What a nanobody needs against a bacterial cAMP-binding protein

How does a small protein hold on to a surface that is greasy in one place and acidic in the next? That is the problem here. The target is a cAMP-binding protein from Eubacteriaceae, and the binder is a nanobody, a single antibody domain that reaches out with three loops, CDR1, CDR2 and CDR3. Every structure and every outcome described here is computed, and nothing has been measured.

The target's sequence: MVIREKHNACEECGFCTSSIPLLDGIPQEERREMLKSSPHLDMSEGDFLFYEGENVNTIWIIRKGTVKLTRSDIDGREQIVGIFSDSEAIWEGIFLKESVYPYSAVCMTDVSVCAVSMENFSRVLSDPRTARSIITLLSQKLHDANTRNILLATKSPAAKIAGLLVYHKERSRETHIALKLQDIAASLNLRPETVSRKLREFEKSGLITRAGKGKIDILDFEGLHGVYEAGRNEPSVGGEQNPKD

The starting nanobody's sequence, numbered straight along the chain: QVQLQESGGGLVQAGGSLRLSCAASGRTFSIIIFGWFRQAPGKEREFVAAIDAVTGNTKYVDSVKGRFTISRDNSKNTVYLEMNSLKPEDTAVYYCGAARRRPPDVEDVEFYAYWGQGTQVTVSS

Predicted structure:
Amino acid sequence: MVIREKHNACEECGFCTSSIPLLDGIPQEERREMLKSSPHLDMSEGDFLFYEGENVNTIWIIRKGTVKLTRSDIDGREQIVGIFSDSEAIWEGIFLKESVYPYSAVCMTDVSVCAVSMENFSRVLSDPRTARSIITLLSQKLHDANTRNILLATKSPAAKIAGLLVYHKERSRETHIALKLQDIAASLNLRPETVSRKLREFEKSGLITRAGKGKIDILDFEGLHGVYEAGRNEPSVGGEQNPKD
Amino acid sequence: QVQLQESGGGLVQAGGSLRLSCAASGRTFSIIIFGWFRQAPGKEREFVAAIDAVTGNTKYVDSVKGRFTISRDNSKNTVYLEMNSLKPEDTAVYYCGAARRRPPDVEDVEFYAYWGQGTQVTVSS
Repeated sequence: MVIREKHNACEECGFCTSSIPLLDGIPQEERREMLKSSPHLDMSEGDFLFYEGENVNTIWIIRKGTVKLTRSDIDGREQIVGIFSDSEAIWEGIFLKESVYPYSAVCMTDVSVCAVSMENFSRVLSDPRTARSIITLLSQKLHDANTRNILLATKSPAAKIAGLLVYHKERSRETHIALKLQDIAASLNLRPETVSRKLREFEKSGLITRAGKGKIDILDFEGLHGVYEAGRNEPSVGGEQNPKD
Repeated sequence: QVQLQESGGGLVQAGGSLRLSCAASGRTFSIIIFGWFRQAPGKEREFVAAIDAVTGNTKYVDSVKGRFTISRDNSKNTVYLEMNSLKPEDTAVYYCGAARRRPPDVEDVEFYAYWGQGTQVTVSS
């Protein structure tokens, strides 16, 4: 461990006693000790938690802020494969033998994280109750990944955007969705102009409101969800001929 | 604000071993990466090895893989470079560097904000 002074951040901010889904099956005392013994990092927007190709040996638990998982191709185009925020953990490949990160993790805001080593975490895995909780959480993460795959297979831009907003609302405790236009476009493989136009249409229809600087509030959740479901069920139409340029 | 002091250099015969130490002091809690670099006379400073102070992940230049090991003593704020099977080509001044942010390329000297004074390693044939 770095000669970083252990401070009482968990006790002072209450993070070690808050709901952290990955840790919910672990007794409170063991959770507190694990988090207190783990390095705490404060990072700035644009900083990297890890780069593609680095060895996976750390569970990154976000105390505050937002992190995106990204890949760039040789042309520099960004694809976002996941977004993580308060109380969520980034633990891709942690249980796989000798895995490396297939993408980089970049701070979208200022971020505070706990860096829990697999060594520290493995001490609690010998308890079958803890292991069962982890299996349940892995099952939920698999479900979330399948939901995202269905979303990305949707052809309608309106349905894609609606689905992404619903997806993030369901995973967040916050009242607004803090996504920049470019990050929405990168998540859905859409042009930013298309995203901007559809968000304006949703706003005019009373489904959302925009506060600028990437803040989106959902005003009619059921209506927005309906846009997703309707577009997801649209058949591919061989006769569609005339989008006006 | 962060001071780095190398030690452990010296003269050794080819095939021999040395252990370099880098003692860190001051405000070391902000250091994310420690690196070892070396500089032979008339050449630019080149990367040897790095260790991530948070994750423990390591990286080595190809010419030292399998021969050199970077490690860190959590209790002493000290980074080590264990050099085995030394070759005359390893002769250089070895420098310890430290970075406060995770760089895109740990091999790039420009990302290291703090440096030690260096320790000479000489490998005779």

Look at the target's side first. Met1, Val2, Ile3, Leu41 and Trp60 offer hydrophobic surface, mostly on strands. Beside them runs a loop from Asp47 to Tyr51, with exposed backbone that can hydrogen-bond, and Asp47 and Glu54 bring negative charge. In the starting model, the binder's CDR1 lies near the target's first residues, CDR2 near Leu41, Trp60 and the Asn55 to Asn57 stretch, and CDR3 along the acidic loop. This design is the first current lead.

What happens if Arg101, in CDR3, becomes phenylalanine, the mutation Arg101Phe? The mutant is predicted to bind worse, so the lead stays. In the lead, the binder's Arg101 forms a salt bridge with the target's Asp47. No reliable placement emerges for the mutant, but phenylalanine has no charge to offer an acid, which is a likely reason.

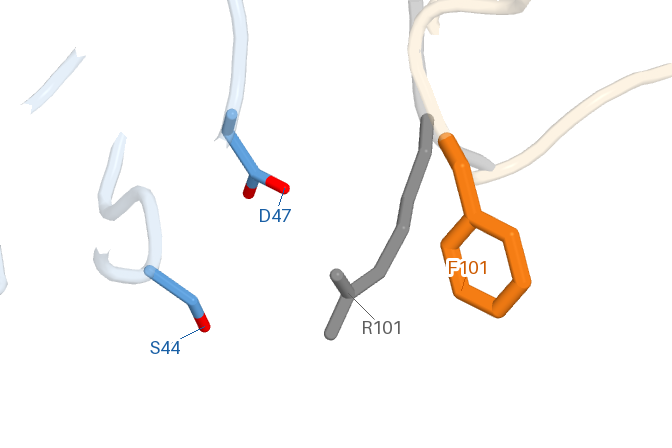
Arg101Phe near the target's Ser44 and Asp47, with the old side chain in gray, the new one in orange and the target's residues in blue, laid onto the earlier design's pose. Each close-up shows one of several predicted models, with close polar atoms joined by dashes; the text counts only contacts that most of the models share.

Could a larger, aromatic residue serve in CDR2, where Thr55 sits near a tryptophan? Try Thr55Tyr. Weaker binding is predicted, and the lead is unchanged. Thr55 packs against the target's Trp60, while its backbone hydrogen-bonds to the target's Asn57. The modelled position of the tyrosine is uncertain; perhaps the side chain is simply too big for the space that threonine fills.

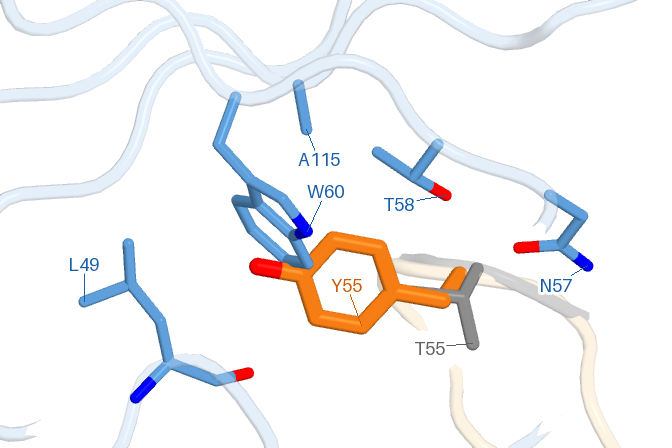
Thr55Tyr, laid onto the earlier design's pose, beside the target's Asn57 and Trp60.

Back to CDR3: does Arg101 tolerate a smaller greasy residue, as in Arg101Leu? This mutant, too, is predicted to bind worse than the current lead, which is kept. The salt bridge to the target's Asp47 is again what stands to be lost. Leucine is uncharged, so the same inference holds as for phenylalanine, although the mutant's own contacts cannot be read with confidence.

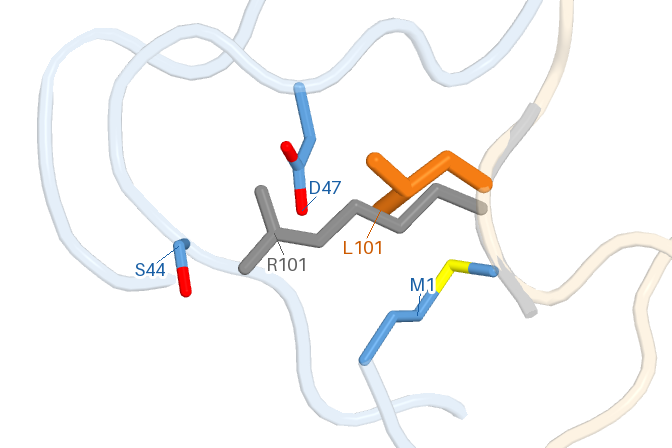
Arg101Leu with the target's Met1, Ser44 and Asp47.

Next door is Arg102. What would tryptophan do there, in the mutation Arg102Trp? It is predicted to bind worse, and the lead stands. Arg102 does a lot of work: its side chain hydrogen-bonds to the backbone of the target's Phe48 and Leu49, it packs on Leu49, Phe50 and Tyr51, and its own backbone hydrogen-bonds to Tyr51. The model gives no dependable position for the tryptophan, which may suffer from having no positive charge beside this acidic loop.

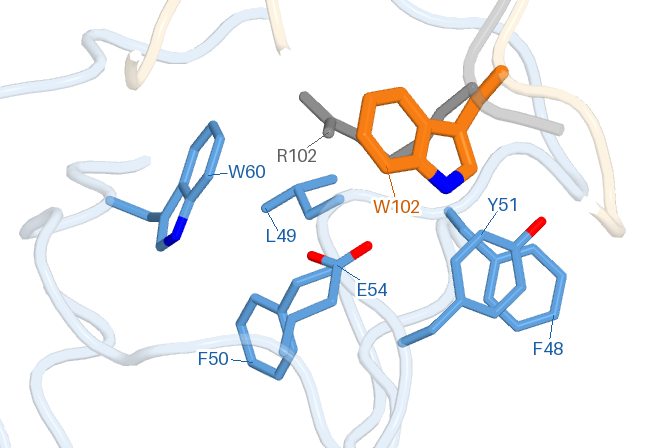
Arg102Trp, laid onto the earlier design's pose, near the target's Phe48, Leu49, Phe50 and Tyr51.

Now consider Val54 in CDR2. Can a long, charged side chain take its place, as in Val54Arg? The prediction is worse binding, so valine remains in the lead. Val54 is compact and packs on the target's Leu41 and Trp60. The arginine's placement is unresolved, but a much larger side chain probably fits poorly where valine nestles.

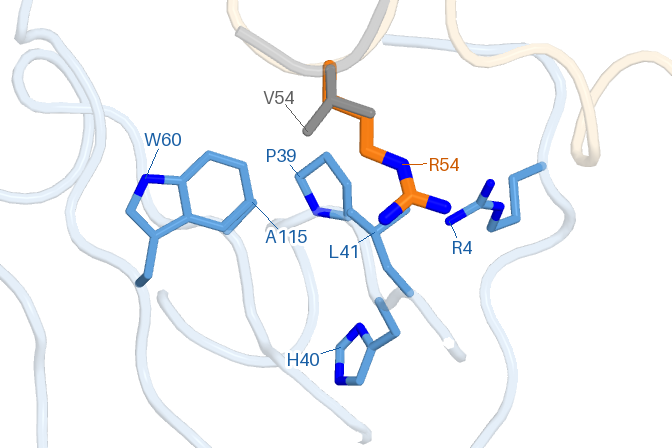
Val54Arg, laid onto the earlier design's pose, facing the target's Leu41 and Trp60.

If tryptophan is too much at 102, is leucine, in Arg102Leu, a gentler choice? It is also predicted to bind worse, and the lead does not move. Leucine's side chain cannot form the hydrogen bonds that arginine makes to the target's Phe48 and Leu49 backbone, and it has no charge. That plausibly accounts for the loss, though the mutant's pose is unclear.

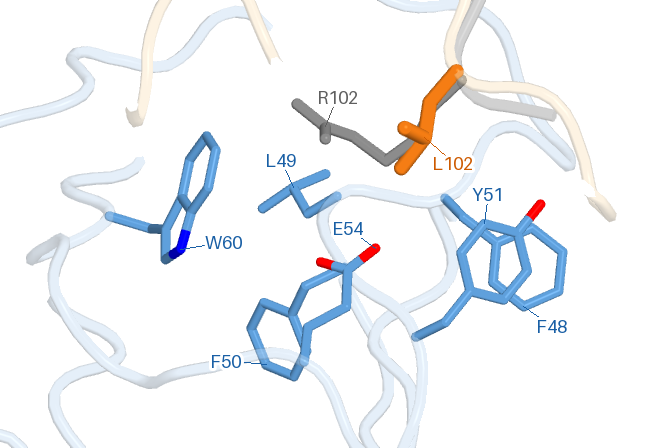
Arg102Leu, laid onto the earlier design's pose, near the target's Phe48, Leu49 and Tyr51.

And if the positive charge stays but its carrier changes, as in Arg102Lys? This mutant is predicted to bind better and becomes the current lead. Lysine gives up the hydrogen bond to the backbone of Phe48 and the packing on Leu49. It keeps the hydrogen bond to Leu49's backbone, the packing on Phe50 and Tyr51, and the backbone bond to Tyr51. It also gains a salt bridge with the target's Glu54, which may be what tips the balance.

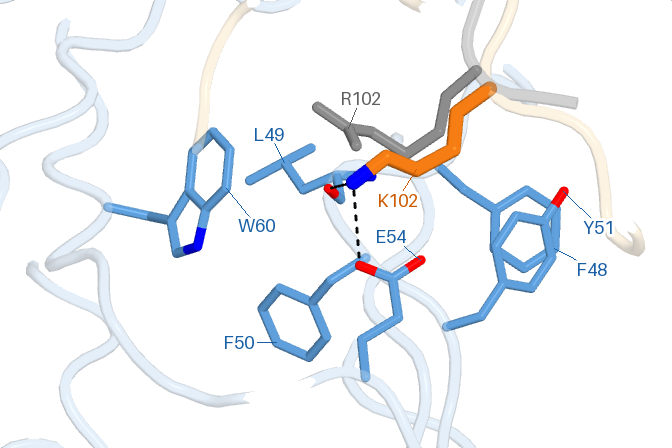
Arg102Lys near the target's Leu49, Phe50, Tyr51 and Glu54.

What about Asn57 of the binder, in CDR2, which faces an asparagine of the same number on the target? Replace it with tyrosine, Asn57Tyr. Binding is predicted to be far worse, and the lead is retained. The binder's asparagine hydrogen-bonds to the backbone of the target's Asn55 and to the target's Asn57. Tyrosine loses both and packs on Tyr51 and Glu54 instead. Elsewhere, Val54 no longer packs on Trp60, and Lys102 loses its backbone bond to Tyr51 while picking up packing on Phe48. Probably the new packing does not repay the lost polar contacts.

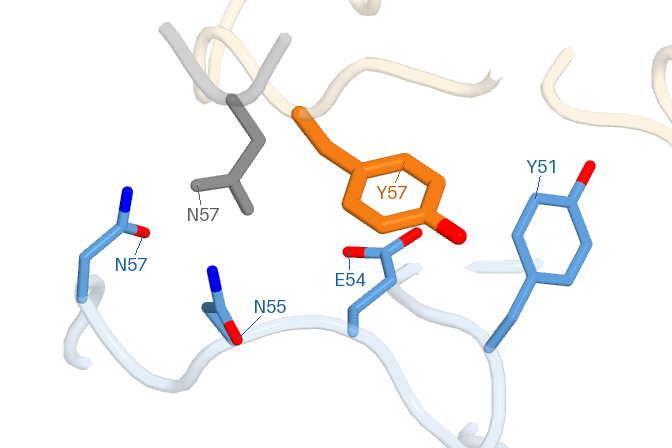
Asn57Tyr with the target's Tyr51, Glu54, Asn55 and Asn57.

Turn to CDR1. Can a large aromatic residue give way to a small polar one, in Phe29Asn? The mutant is predicted to bind better, and it is the new lead. Yet the listed contacts are the same before and after: residue 29 packs on the target's Val2, and its backbone pairs with that of Ile3. The contacts therefore do not explain the gain.

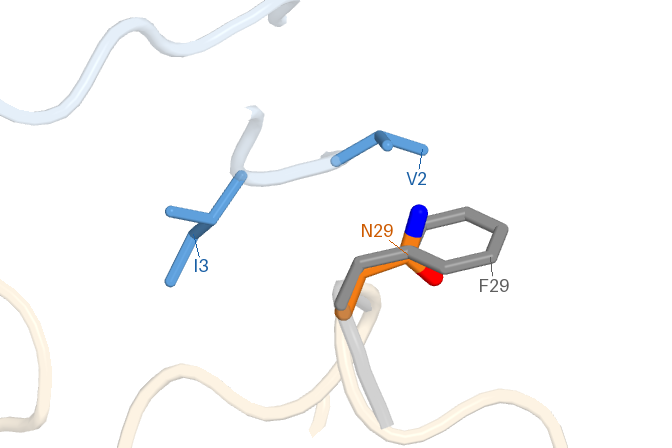
Phe29Asn beside the target's Val2 and Ile3.

Arginine is charged, so does an aromatic residue do better at position 54, in Val54Tyr? It is predicted to bind far worse, leaving the lead as it is. Val54 now packs on the target's Ile3, Leu41 and Trp60. The model cannot place the tyrosine with confidence, but size is a reason that fits both replacements tried here.

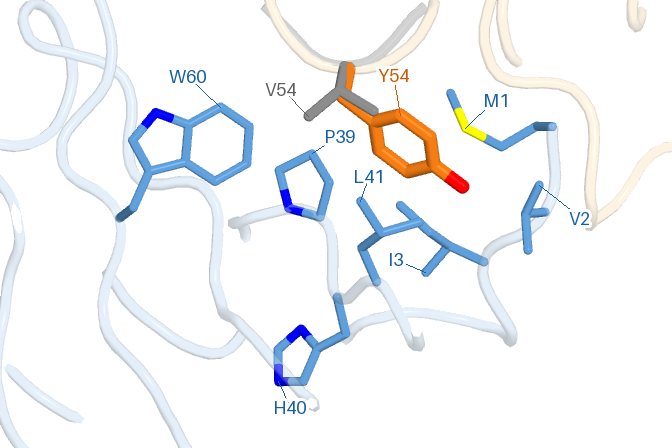
Val54Tyr near the target's Ile3, Leu41 and Trp60.

Is more hydrophobic bulk always welcome beside hydrophobic residues? Ile32Ala, in CDR1, takes some away. The prediction is better binding, and the alanine joins the lead. On paper this looks odd: isoleucine packs on the target's Met1 and Ile3, whereas alanine packs on Met1 only, and Lys102 stops packing on Leu49. Fewer contacts accompany a better prediction, so the reason must lie outside this list.

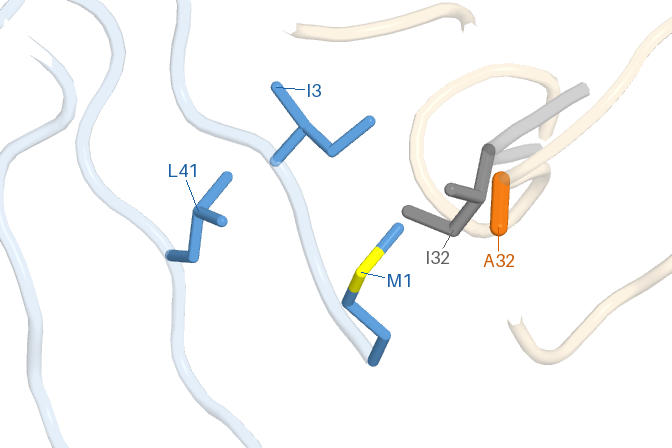
Ile32Ala with the target's Met1, Ile3 and Leu41.

With lysine now at 102, does a small hydrophobic residue work there, as in Lys102Val? Far worse binding is predicted, and the lead is unaltered. Valine can provide neither the salt bridge to Glu54 nor the side-chain hydrogen bond to Leu49's backbone. Losing them is the likely cost, even though the mutant's pose is not trustworthy.

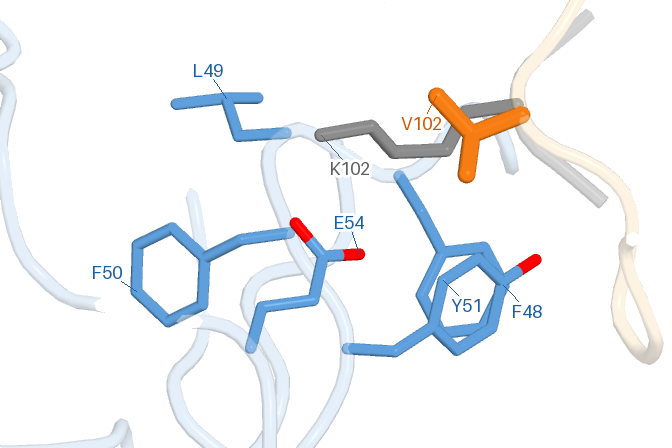
Lys102Val, laid onto the earlier design's pose, near the target's Leu49, Phe50, Tyr51 and Glu54.

Then might an aromatic ring exploit Phe50 and Tyr51 better, in Lys102Phe? Again the mutant is predicted to bind far worse, and lysine stays. The ring has the bulk to pack, but no charge for the target's Glu54. That inference suits every uncharged residue tried at this position, and here too the modelled placement is unsure.

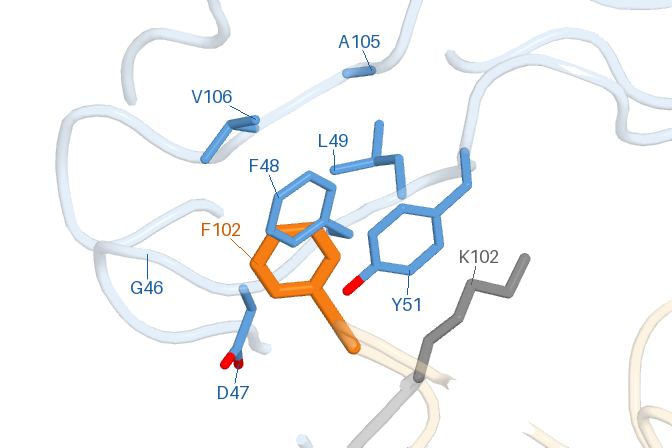
Lys102Phe, laid onto the earlier design's pose, with the target's Asp47, Phe48, Leu49 and Tyr51.

Does the asparagine at 29 still matter now that alanine sits at 32? Asn29Phe puts the original residue back. It is predicted to bind far worse, so the lead keeps asparagine. The only contact listed for Asn29 is the backbone pairing with the target's Ile3, which phenylalanine also made earlier. The preference is thus seen in both directions, but the contacts leave it unexplained.

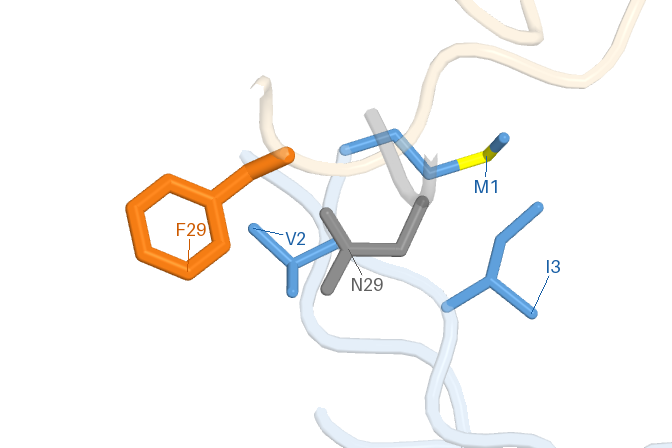
Asn29Phe, laid onto the earlier design's pose, near the target's Met1, Val2 and Ile3.

What if a CDR1 residue that hardly meets the target loses its side chain, in Ser30Gly? The mutant is predicted to bind worse, and the lead holds. Residue 30 has only slight contact with Met1, and as glycine with Ile3 too. The changes lie around it: Asn29 loses its backbone pairing with Ile3, Val54 its packing on Trp60, and Lys102 its backbone bond to Tyr51. Val54 gains packing on Pro39, and the binder's Asn57 gains contact with Glu54, including a hydrogen bond. Perhaps the losses outweigh these gains.

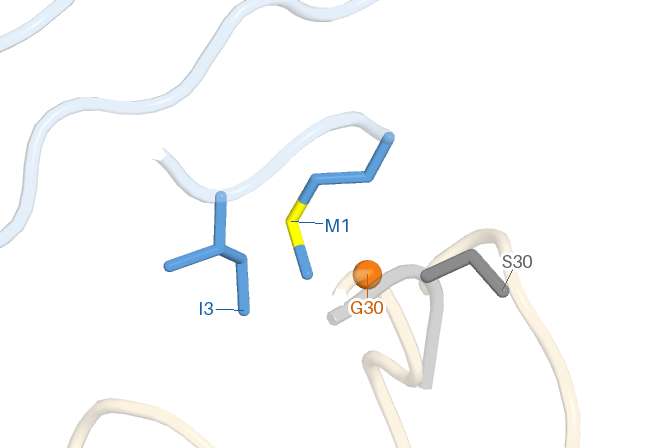
Ser30Gly beside the target's Met1 and Ile3.

Can a longer polar side chain add something at Ala53, in CDR2, through Ala53Gln? Binding is predicted to be about the same, so the mutation is not carried forward. Alanine only grazes the target's Ile3, whereas glutamine packs on it, and Val54 adds packing on Met1. Extra contact, it seems, need not mean a better prediction.

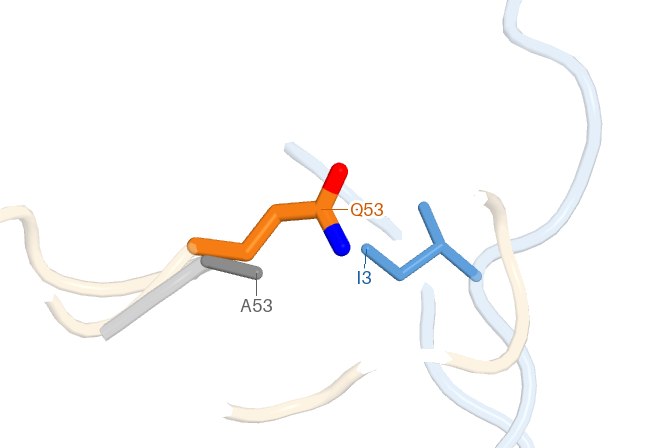
Ala53Gln beside the target's Ile3.

So where does this leave us? The best design is the lead that carries Phe29Asn, Ile32Ala and Arg102Lys, and it is predicted to bind far better than the starting nanobody. Its sequence: QVQLQESGGGLVQAGGSLRLSCAASGRTNSIAIFGWFRQAPGKEREFVAAIDAVTGNTKYVDSVKGRFTISRDNSKNTVYLEMNSLKPEDTAVYYCGAARRKPPDVEDVEFYAYWGQGTQVTVSS

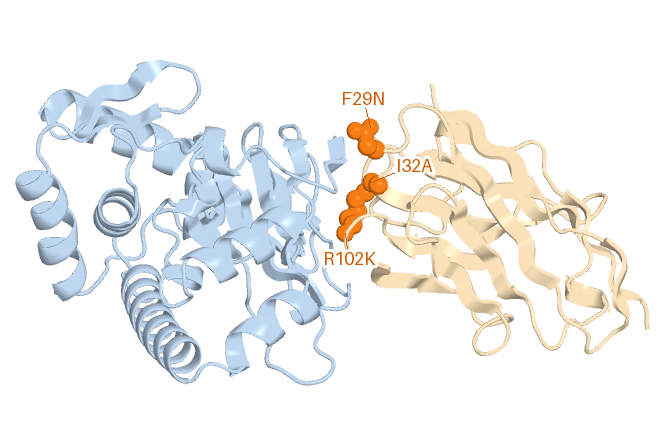
The whole complex, with the target in pale blue, the binder in pale orange and the side chains that differ from the start as orange spheres.

What, then, does this target want from a binder? By these predictions, positive charge in CDR3 comes first. Position 101 favors arginine, facing Asp47, over phenylalanine or leucine. Position 102 favors lysine, which reaches both Glu54 and the loop's backbone; arginine comes second, and the uncharged residues tried there all fare worse than the lead of their moment.

In CDR2, the predictions favor small, well-fitted side chains. Valine at 54 suits the patch around Leu41 and Trp60 better than arginine or tyrosine, and threonine at 55 is preferred to tyrosine. At 57, asparagine's hydrogen bonds are favored over tyrosine's packing. Position 53 appears indifferent between alanine and glutamine.

In CDR1, asparagine at 29, alanine at 32 and serine at 30 are favored over the alternatives tried, but the reasons at 29 and 32 remain open. One flaw also persists: the binder's Asp52 sits close to the target's Glu54, like charge near like, and no mutation here tests it. What to avoid, then, is giving up charge beside the acids, crowding the CDR2 patch, and counting contacts as if each one were a gain.